# Mutating a nanobody against a bacterial HNH endonuclease

Target, a bacterial HNH endonuclease: MAAWLYDKYPYIKSYLDKPKSLEELQRNVGKLEKGYEVHHIVEQTSAERDGYSREDIDAPDNLVRIPTLKHWEITGWYMAPRKDYSGLSPREYLRGKSWDVRRKVGLDALRKFEVLKP

Starting nanobody: QVQLVESGGGLVQAGGSLKVSCAASGRTYYLAQAAWFRQAPGKEREFVSGIIFDFLFGYADSVKGRFTISRDNTKNTVSLQMDSLKPEDTAVYYCAAGAEINLDFSQEKSYDYWGQGTQVTVSS

A model of the two together, with the target as the first chain:
Amino acid sequence: MAAWLYDKYPYIKSYLDKPKSLEELQRNVGKLEKGYEVHHIVEQTSAERDGYSREDIDAPDNLVRIPTLKHWEITGWYMAPRKDYSGLSPREYLRGKSWDVRRKVGLDALRKFEVLKP
Amino acid sequence: QVQLVESGGGLVQAGGSLKVSCAASGRTYYLAQAAWFRQAPGKEREFVSGIIFDFLFGYADSVKGRFTISRDNTKNTVSLQMDSLKPEDTAVYYCAAGAEINLDFSQEKSYDYWGQGTQVTVSS
């Protein structure tokens, strides 16, 4: 059963990308390509709510370019209760946490969804 | 744990229309994909339609052009609008959902959660 339409093919293709290095994901941020979008390593919603500046949130070392559908999956992952976080969602777990803890969670998510190399 | 509950099944005459809906409840409401499957008496359960987020969707050939899948993330519901119904559409319709994307969305193994089903009967 065919699952895609022609205008959706780039999003399916990018979803199947092999994992990349952090350097490559960050280098690609300036490249506009259908099927990809810019993603924050430290999640912007929770960080902004906890008082981190837009300057830090949008700094180049916090940005990667990833497949669009992976970005949406990771967004959902942040919202769902997880055993690894004692029944909290990752977004709930991160309330009040440091930038470094947030960054570790963000990098772990990128590895979990096979965007970032182990 | 996610629970899926179907509604909207019933009896309809051939050529008519019916809408079945699926509501997800529980702690997690952010499901990446959903689908409808159906099972007629004496037959294996078969894929009808699937949706990933509200972006990618597909249909079995037998229903293409007649059925429309849609999703309302604010109510955490997935619906199947069924038009131009035929007696061979008679089946129990099952809602299925998964927390992560699997691009083989016609496959039952791609879905973690299943509803109990709702009967749709199309009379001639």

The site is largely helical. The nanobody's CDR2 loop rests on target Lys8, Tyr11, Trp72 and Glu73, CDR3 covers a patch including target Tyr15, Leu69, Glu73 and Phe113, and CDR1 reaches target Gly76, Pro81 and Gly87.

Numbering is sequential along each chain, with no antibody scheme, and residues belong to the nanobody unless marked as the target's. All structures and binding effects here are computed, not measured.

## Ser110Gly

The Ser110Gly variant is predicted to bind far more strongly than the starting design. Neither residue at this CDR3 position holds a steady target contact, so any effect is presumably indirect, perhaps through glycine's greater backbone freedom. Elsewhere, Leu56 gains contact with target Ile12. The variant becomes the current lead.

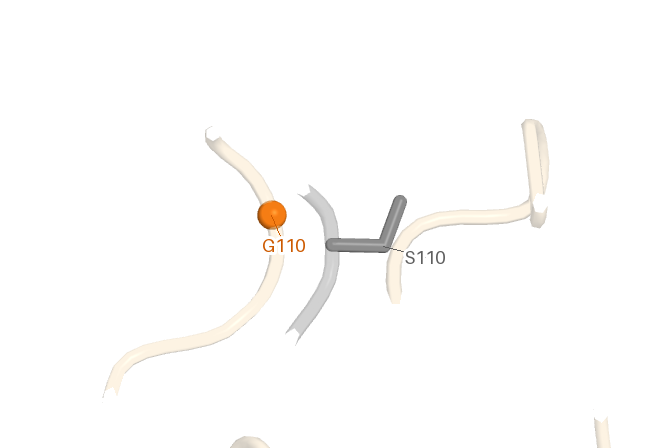
Ser110Gly, with the old side chain gray and the new orange; target residues, blue in close-ups, are too distant to appear. In every panel, a dashed line is a polar contact in that particular model; the discussion ignores those that don't recur across predictions.

## Leu56Ile and Glu100Arg

With Leu56Ile and Glu100Arg, predicted binding moves upward. Ile56 keeps leucine's contacts with target Lys8 and Ile12. Position 100 stays against target Phe113 but switches its salt bridge from target Lys112 to Glu73, while Arg27 leaves target Pro81. A positive charge may suit this acidic neighbor, although neither mutation is tested alone. Both are carried forward.

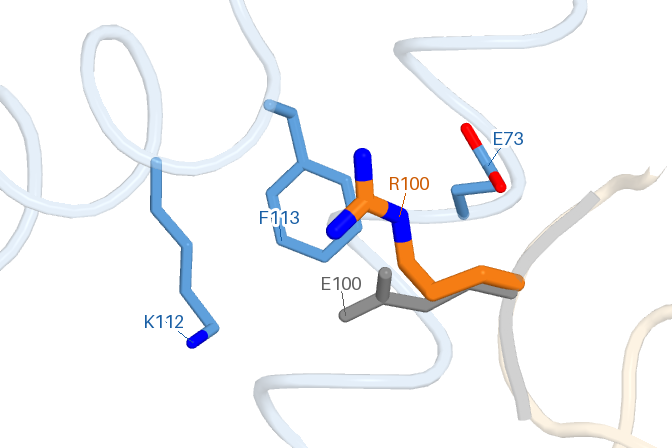
Glu100Arg with target Glu73, Lys112 and Phe113.

## Ile101Val

The modelled affinity of Ile101Val seems about the same as the current lead's. The shorter valine loses target Leu69 but retains packing against target Tyr15 and Glu73, and the backbone hydrogen bond to the latter. Arg100 gains a hydrogen bond to target Tyr15 but nears the like-charged target Lys70. The lead is unchanged.

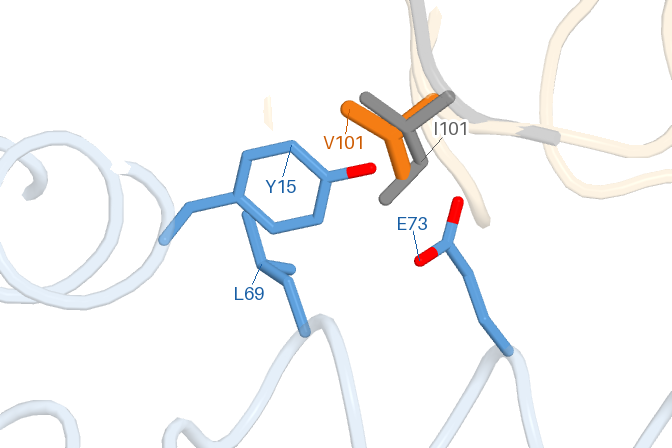
Ile101Val with target Tyr15, Leu69 and Glu73.

## Ile101Asn

The Ile101Asn variant is expected to bind far less strongly than the current lead. No reliable pose emerges. Since valine is tolerated, the likely problem is placing a polar amide where hydrocarbon meets target Tyr15 and Leu69.

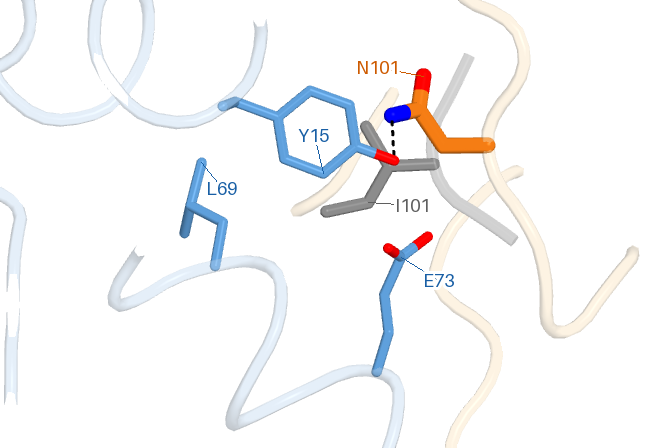
Ile101Asn with target Tyr15, Leu69 and Glu73.

## Tyr29Arg, Tyr30Trp and Phe55Ala

Together, Tyr29Arg, Tyr30Trp and Phe55Ala send predicted binding sharply downward. The nanobody cannot be placed with confidence. In the lead, Tyr29 has no stable partner, Tyr30 meets target Gly76 and Met79, and Phe55 lies against target Lys8, Tyr11 and Trp72. Removing that phenyl ring is one plausible cause.

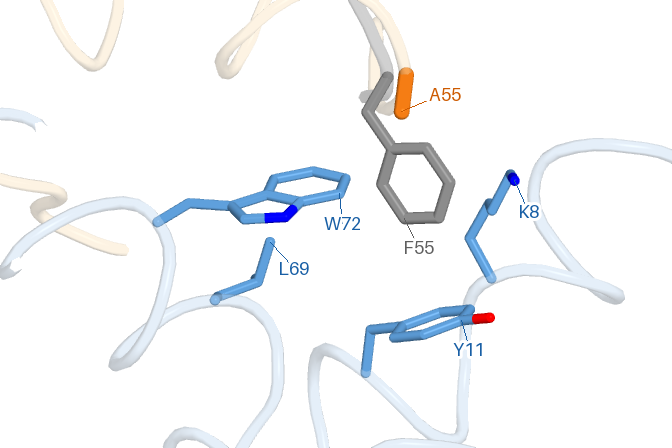
Phe55Ala with target Lys8, Tyr11 and Trp72.

## Phe53Leu, Phe55Leu and Arg100Asp

Computed affinity with Phe53Leu, Phe55Leu and Arg100Asp is far lower than the current lead's. The pose is uncertain. Two rings that contact target Trp72 are removed, and an acid replaces the salt-bridge partner of target Glu73; any of these could contribute.

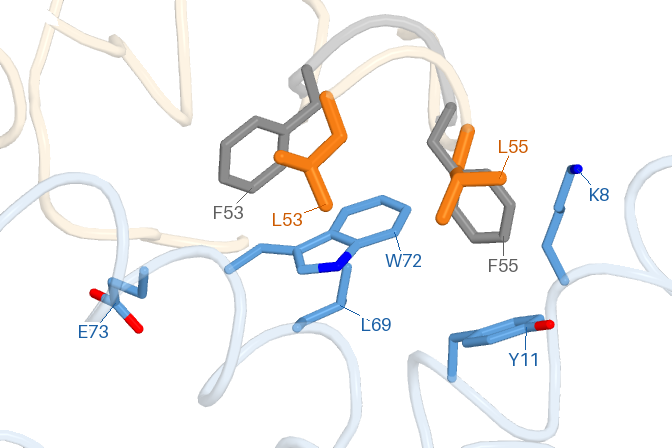
Phe53Leu and Phe55Leu with target Tyr11, Trp72 and Glu73.

## Tyr29Arg, Ala32Asp and Phe55Met

The variant carrying Tyr29Arg, Ala32Asp and Phe55Met is predicted to bind much more weakly than the current lead. It adopts a different pose. Arg29 forms a salt bridge with target Glu73, Asp32 loses alanine's faint contact with that residue, and Met55 adds target Ile12 and Leu69 to phenylalanine's partners. These added contacts do not explain the decline.

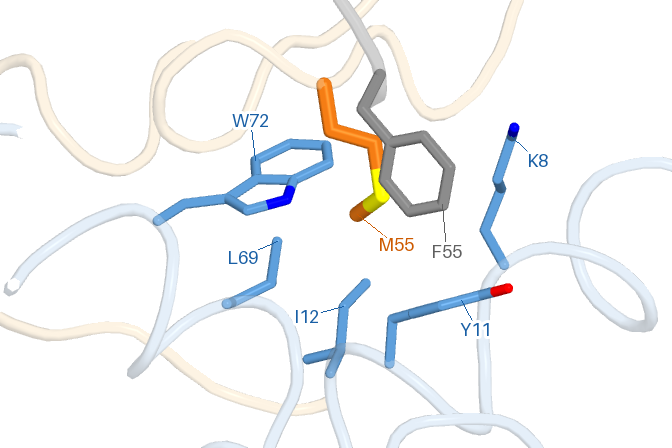
Phe55Met with target Lys8, Tyr11, Ile12, Leu69 and Trp72.

## Phe55Asp and Ile56Leu

With Phe55Asp and Ile56Leu, modelled binding falls steeply. No dependable complex results. Leu56 restores a residue that earlier leads accommodate, so suspicion rests on the carboxylate introduced beside the rings of target Tyr11 and Trp72.

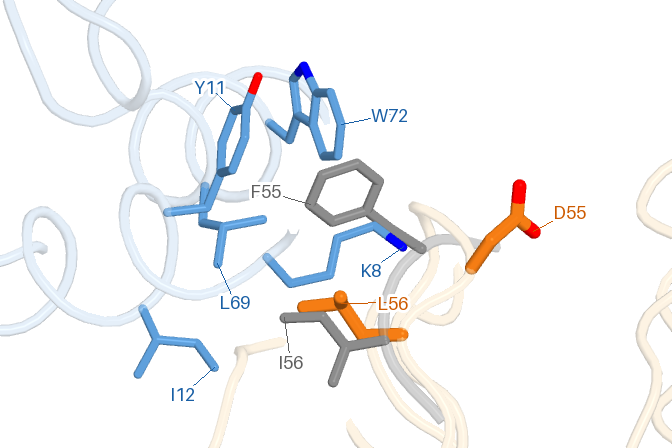
Phe55Asp and Ile56Leu laid onto the earlier pose, with target Lys8, Tyr11, Ile12 and Trp72.

## Ala99Arg, Arg100Thr and Leu103Ile

Predicted affinity with Ala99Arg, Arg100Thr and Leu103Ile is lower than the current lead's. The pose shifts, and position 103 moves from target Leu16 to Ile12 and Tyr15. Thr100 only grazes target Glu73 and Phe113, while Arg99 loses alanine's light touch on that glutamate. The neighboring arginine thus fails to replace the lost salt bridge, which may explain the drop.

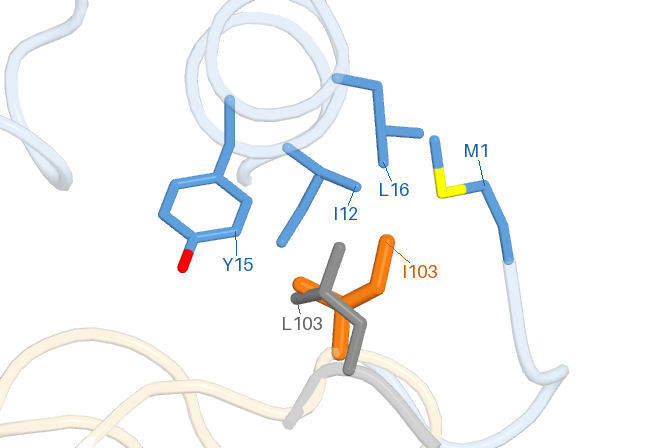
Leu103Ile with target Ile12, Tyr15 and Leu16.

## Phe55Asn, Ala99Tyr and Leu103Lys

The Phe55Asn, Ala99Tyr and Leu103Lys variant is computed to bind far less strongly than the current lead. Its placement is unresolved. Polar groups replace two hydrophobic contacts, including that with target Leu16, and tyrosine may crowd target Glu73.

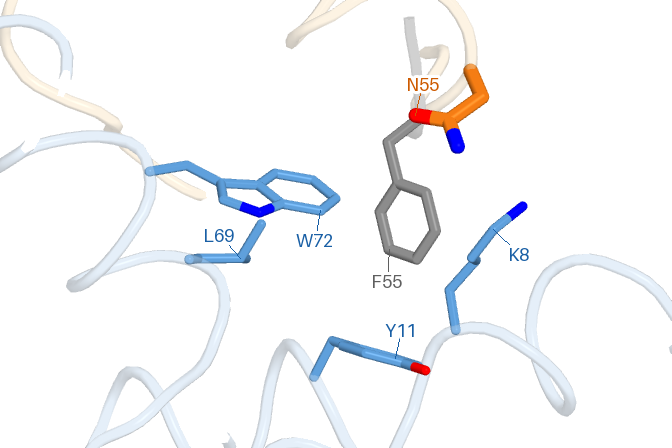
Phe55Asn laid onto the earlier pose, with target Lys8, Tyr11 and Trp72.

## Tyr29Ala, Gly58Ala, Ile101Val and Leu103Phe

Combining Tyr29Ala, Gly58Ala, Ile101Val and Leu103Phe raises predicted binding. Where Leu103 meets target Leu16, Phe103 spreads across target Ile12, Tyr15 and Leu69, the last of which Val101 relinquishes. Positions 29 and 58 lack steady contacts before and after. Arg27 regains target Pro81 and a hydrogen bond to the backbone of target Gly87, and Arg100 hydrogen-bonds to target Tyr15.

The new ring plausibly suits this hydrophobic patch, but its contribution is not isolated. All four mutations enter the current lead.

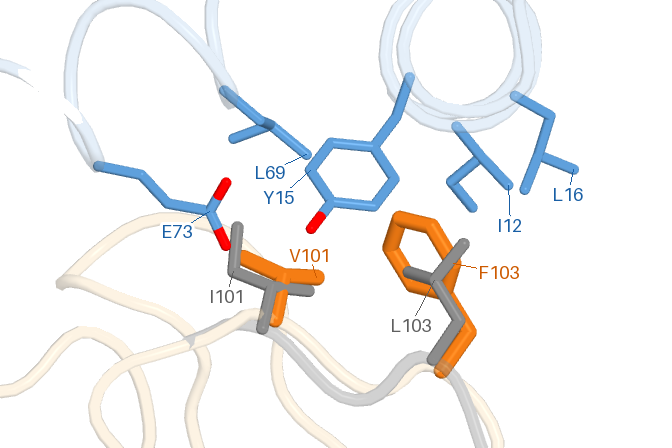
Ile101Val and Leu103Phe with target Ile12, Tyr15, Leu16, Leu69 and Glu73.

## Ala32Arg, Ala99Tyr and Arg100Lys

Expected affinity with Ala32Arg, Ala99Tyr and Arg100Lys is far below the current lead's. No convincing pose is found. Both alanines skim target Glu73, so bulky replacements may not fit, and lysine may not engage target Tyr15 and Glu73 together as arginine does.

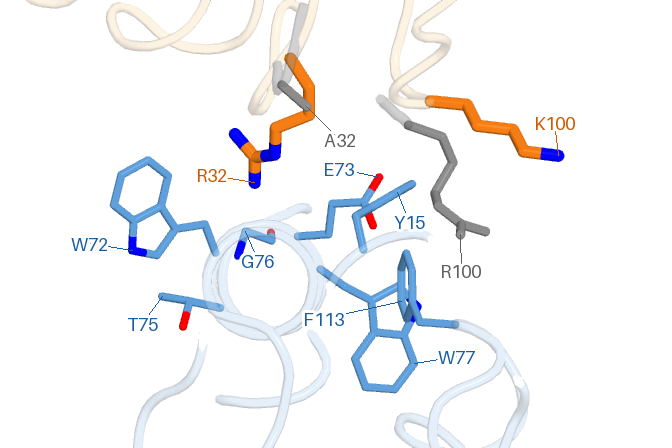
Ala32Arg and Arg100Lys with target Tyr15, Trp72, Glu73 and Phe113.

## Arg27Lys and Phe55Asn

The Arg27Lys and Phe55Asn variant is modelled as binding much more weakly than the current lead. Lys27 loses arginine's contacts with target Pro81 and Gly87 and its salt bridge to target Glu92. Asn55 still touches target Lys8 and Trp72, but loses target Tyr11 and a backbone hydrogen bond to target Lys8. Either set of losses could matter.

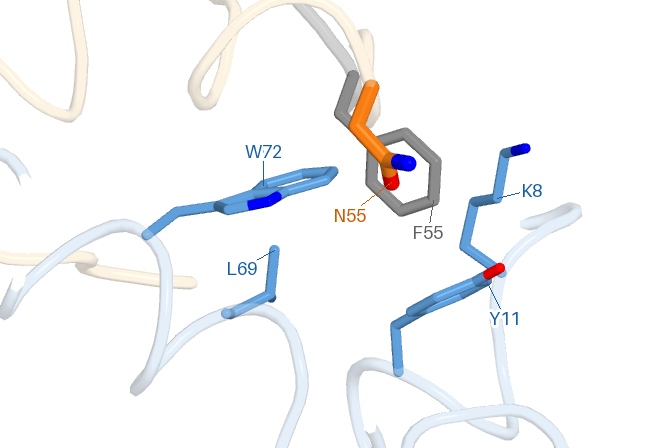
Phe55Asn with target Lys8, Tyr11 and Trp72.

## Tyr30Gly, Ala34Met and Phe57Trp

With Tyr30Gly, Ala34Met and Phe57Trp, computed binding rises. Gly30 keeps only a trace of tyrosine's contact with target Gly76, and position 34 still has no steady partner. Trp57 newly brushes target Trp4, which Ile56 now also contacts. These modest changes do not clearly explain the gain. The variant becomes the current lead.

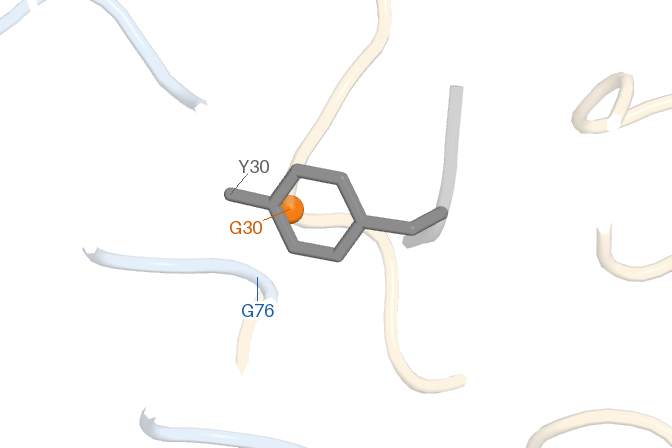
Tyr30Gly with target Gly76, the old binder laid onto the new pose.

## Ala29Phe, Gly30Ser and Phe55Leu

Modelled affinity with Ala29Phe, Gly30Ser and Phe55Leu is lower than the current lead's. Phe29 settles on target Met79 and Ala80, where alanine only grazes the latter; Ser30 remains marginal, and Trp57 gains target Lys8. Leu55 keeps phenylalanine's partners, so the contacts offer no clear cause, though leucine may fit them less well.

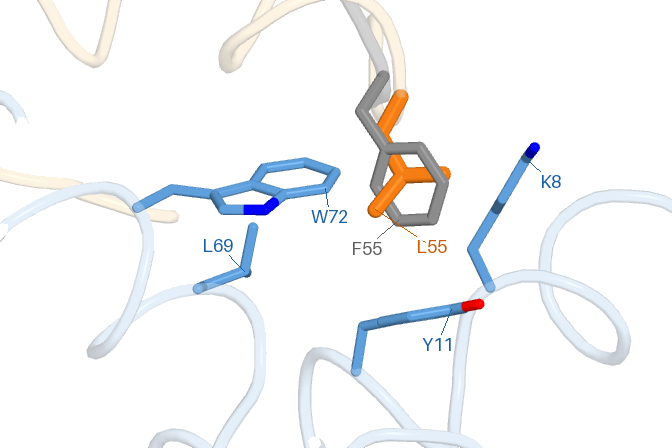
Phe55Leu with target Lys8, Tyr11 and Trp72.

## Arg27Leu, Phe53Gln and Ile56Gln

The Arg27Leu, Phe53Gln and Ile56Gln variant is predicted to bind far less strongly than the current lead. Leu27 touches target Ala80 and Pro81 but forfeits the salt bridge to target Glu92. Gln53 keeps target Trp72 while losing target Leu69 and Glu73. Gln56 trades packing against target Trp4 and Lys8 for a backbone hydrogen bond to the former. Phe55 and Arg100 also lose hydrogen bonds, and new packing by Trp57 and Val101 apparently cannot compensate.

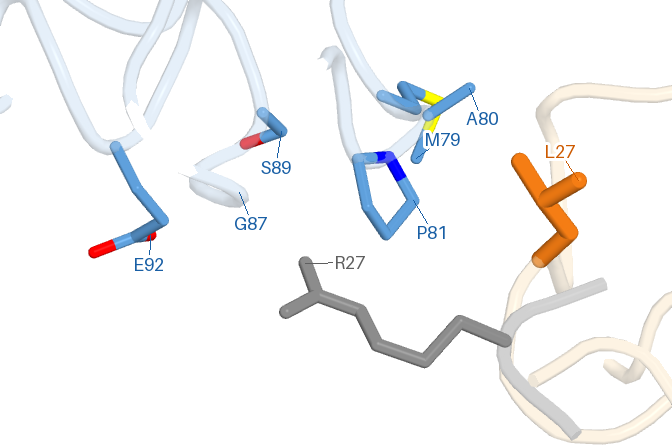
Arg27Leu with target Ala80, Pro81 and Glu92.

## Phe55Trp

Phe55Trp alone sharply lowers predicted binding. Tryptophan still meets target Lys8, Tyr11 and Trp72, but the backbone hydrogen bond to target Lys8 disappears. The larger ring may displace the backbone, suggesting that aromatic character is insufficient without the appropriate size.

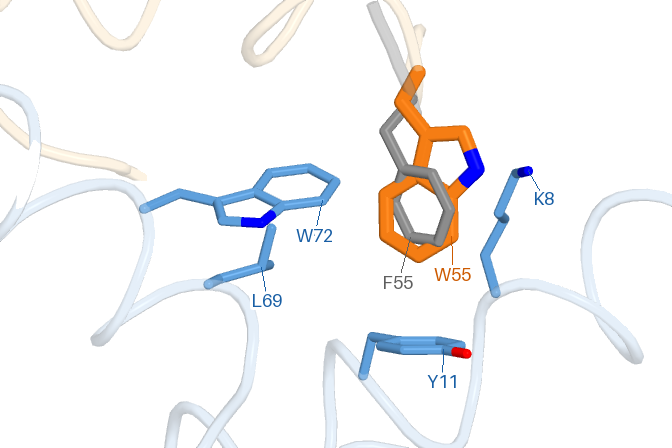
Phe55Trp with target Lys8, Tyr11 and Trp72.

## Arg27Lys, Ala99Ile, Val101Pro and Phe103Tyr

Computed affinity with Arg27Lys, Ala99Ile, Val101Pro and Phe103Tyr is far lower than the current lead's. Without a trustworthy pose, explanations are tentative. Proline lacks the amide hydrogen that Val101 probably donates to target Glu73, and Ile99 adds bulk nearby. Tyr103 brings a hydroxyl to a hydrophobic patch, while Lys27 may lose target Glu92.

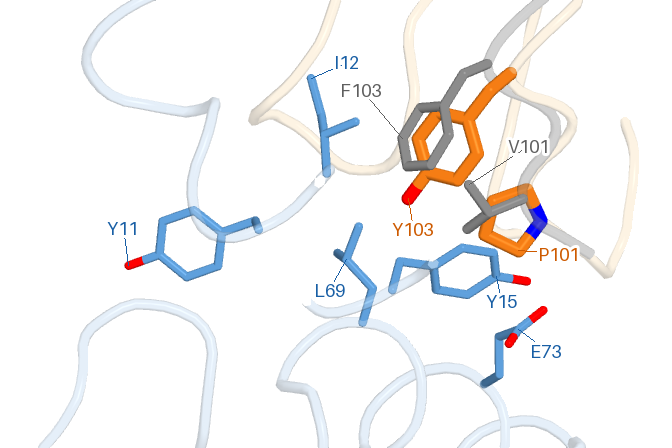
Val101Pro and Phe103Tyr with target Ile12, Tyr15, Leu69 and Glu73.

## What the target favors

The best design overall is the lead established by Tyr30Gly, Ala34Met and Phe57Trp, which also carries Tyr29Ala, Leu56Ile, Gly58Ala, Glu100Arg, Ile101Val, Leu103Phe and Ser110Gly. Its interface is confidently modelled, and its predicted binding far exceeds that of the start.

Final nanobody: QVQLVESGGGLVQAGGSLKVSCAASGRTAGLAQMAWFRQAPGKEREFVSGIIFDFIWAYADSVKGRFTISRDNTKNTVSLQMDSLKPEDTAVYYCAAGARVNFDFSQEKGYDYWGQGTQVTVSS

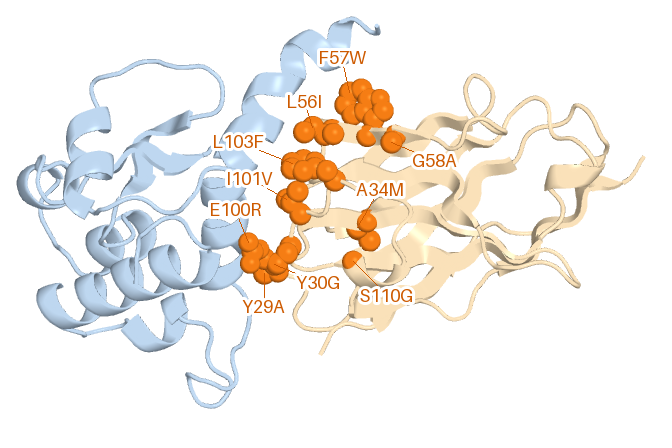
The final complex, with the target pale blue, the binder pale orange and side chains differing from the start as orange spheres.

In CDR2, the predictions favor Phe53 and Phe55 around target Trp72, with an aliphatic residue at 56 against target Trp4 and Lys8. Every variant replacing Phe55 fares worse, although only tryptophan is tested alone.

In CDR3, they favor Arg100 paired with target Glu73, valine or isoleucine at 101 with its backbone bonded to that same glutamate, and Phe103 across target Ile12, Tyr15 and Leu69. Gly110 helps without steady contact. In CDR1, they favor Arg27 beside target Pro81 and Glu92. The preferences at 27, 53, 56, 100 and 103 rest on combined mutations.

The predictions argue against polar residues at the hydrophobic contacts, an oversized ring at 55 and, more tentatively, bulky or charged replacements for Ala32 and Ala99.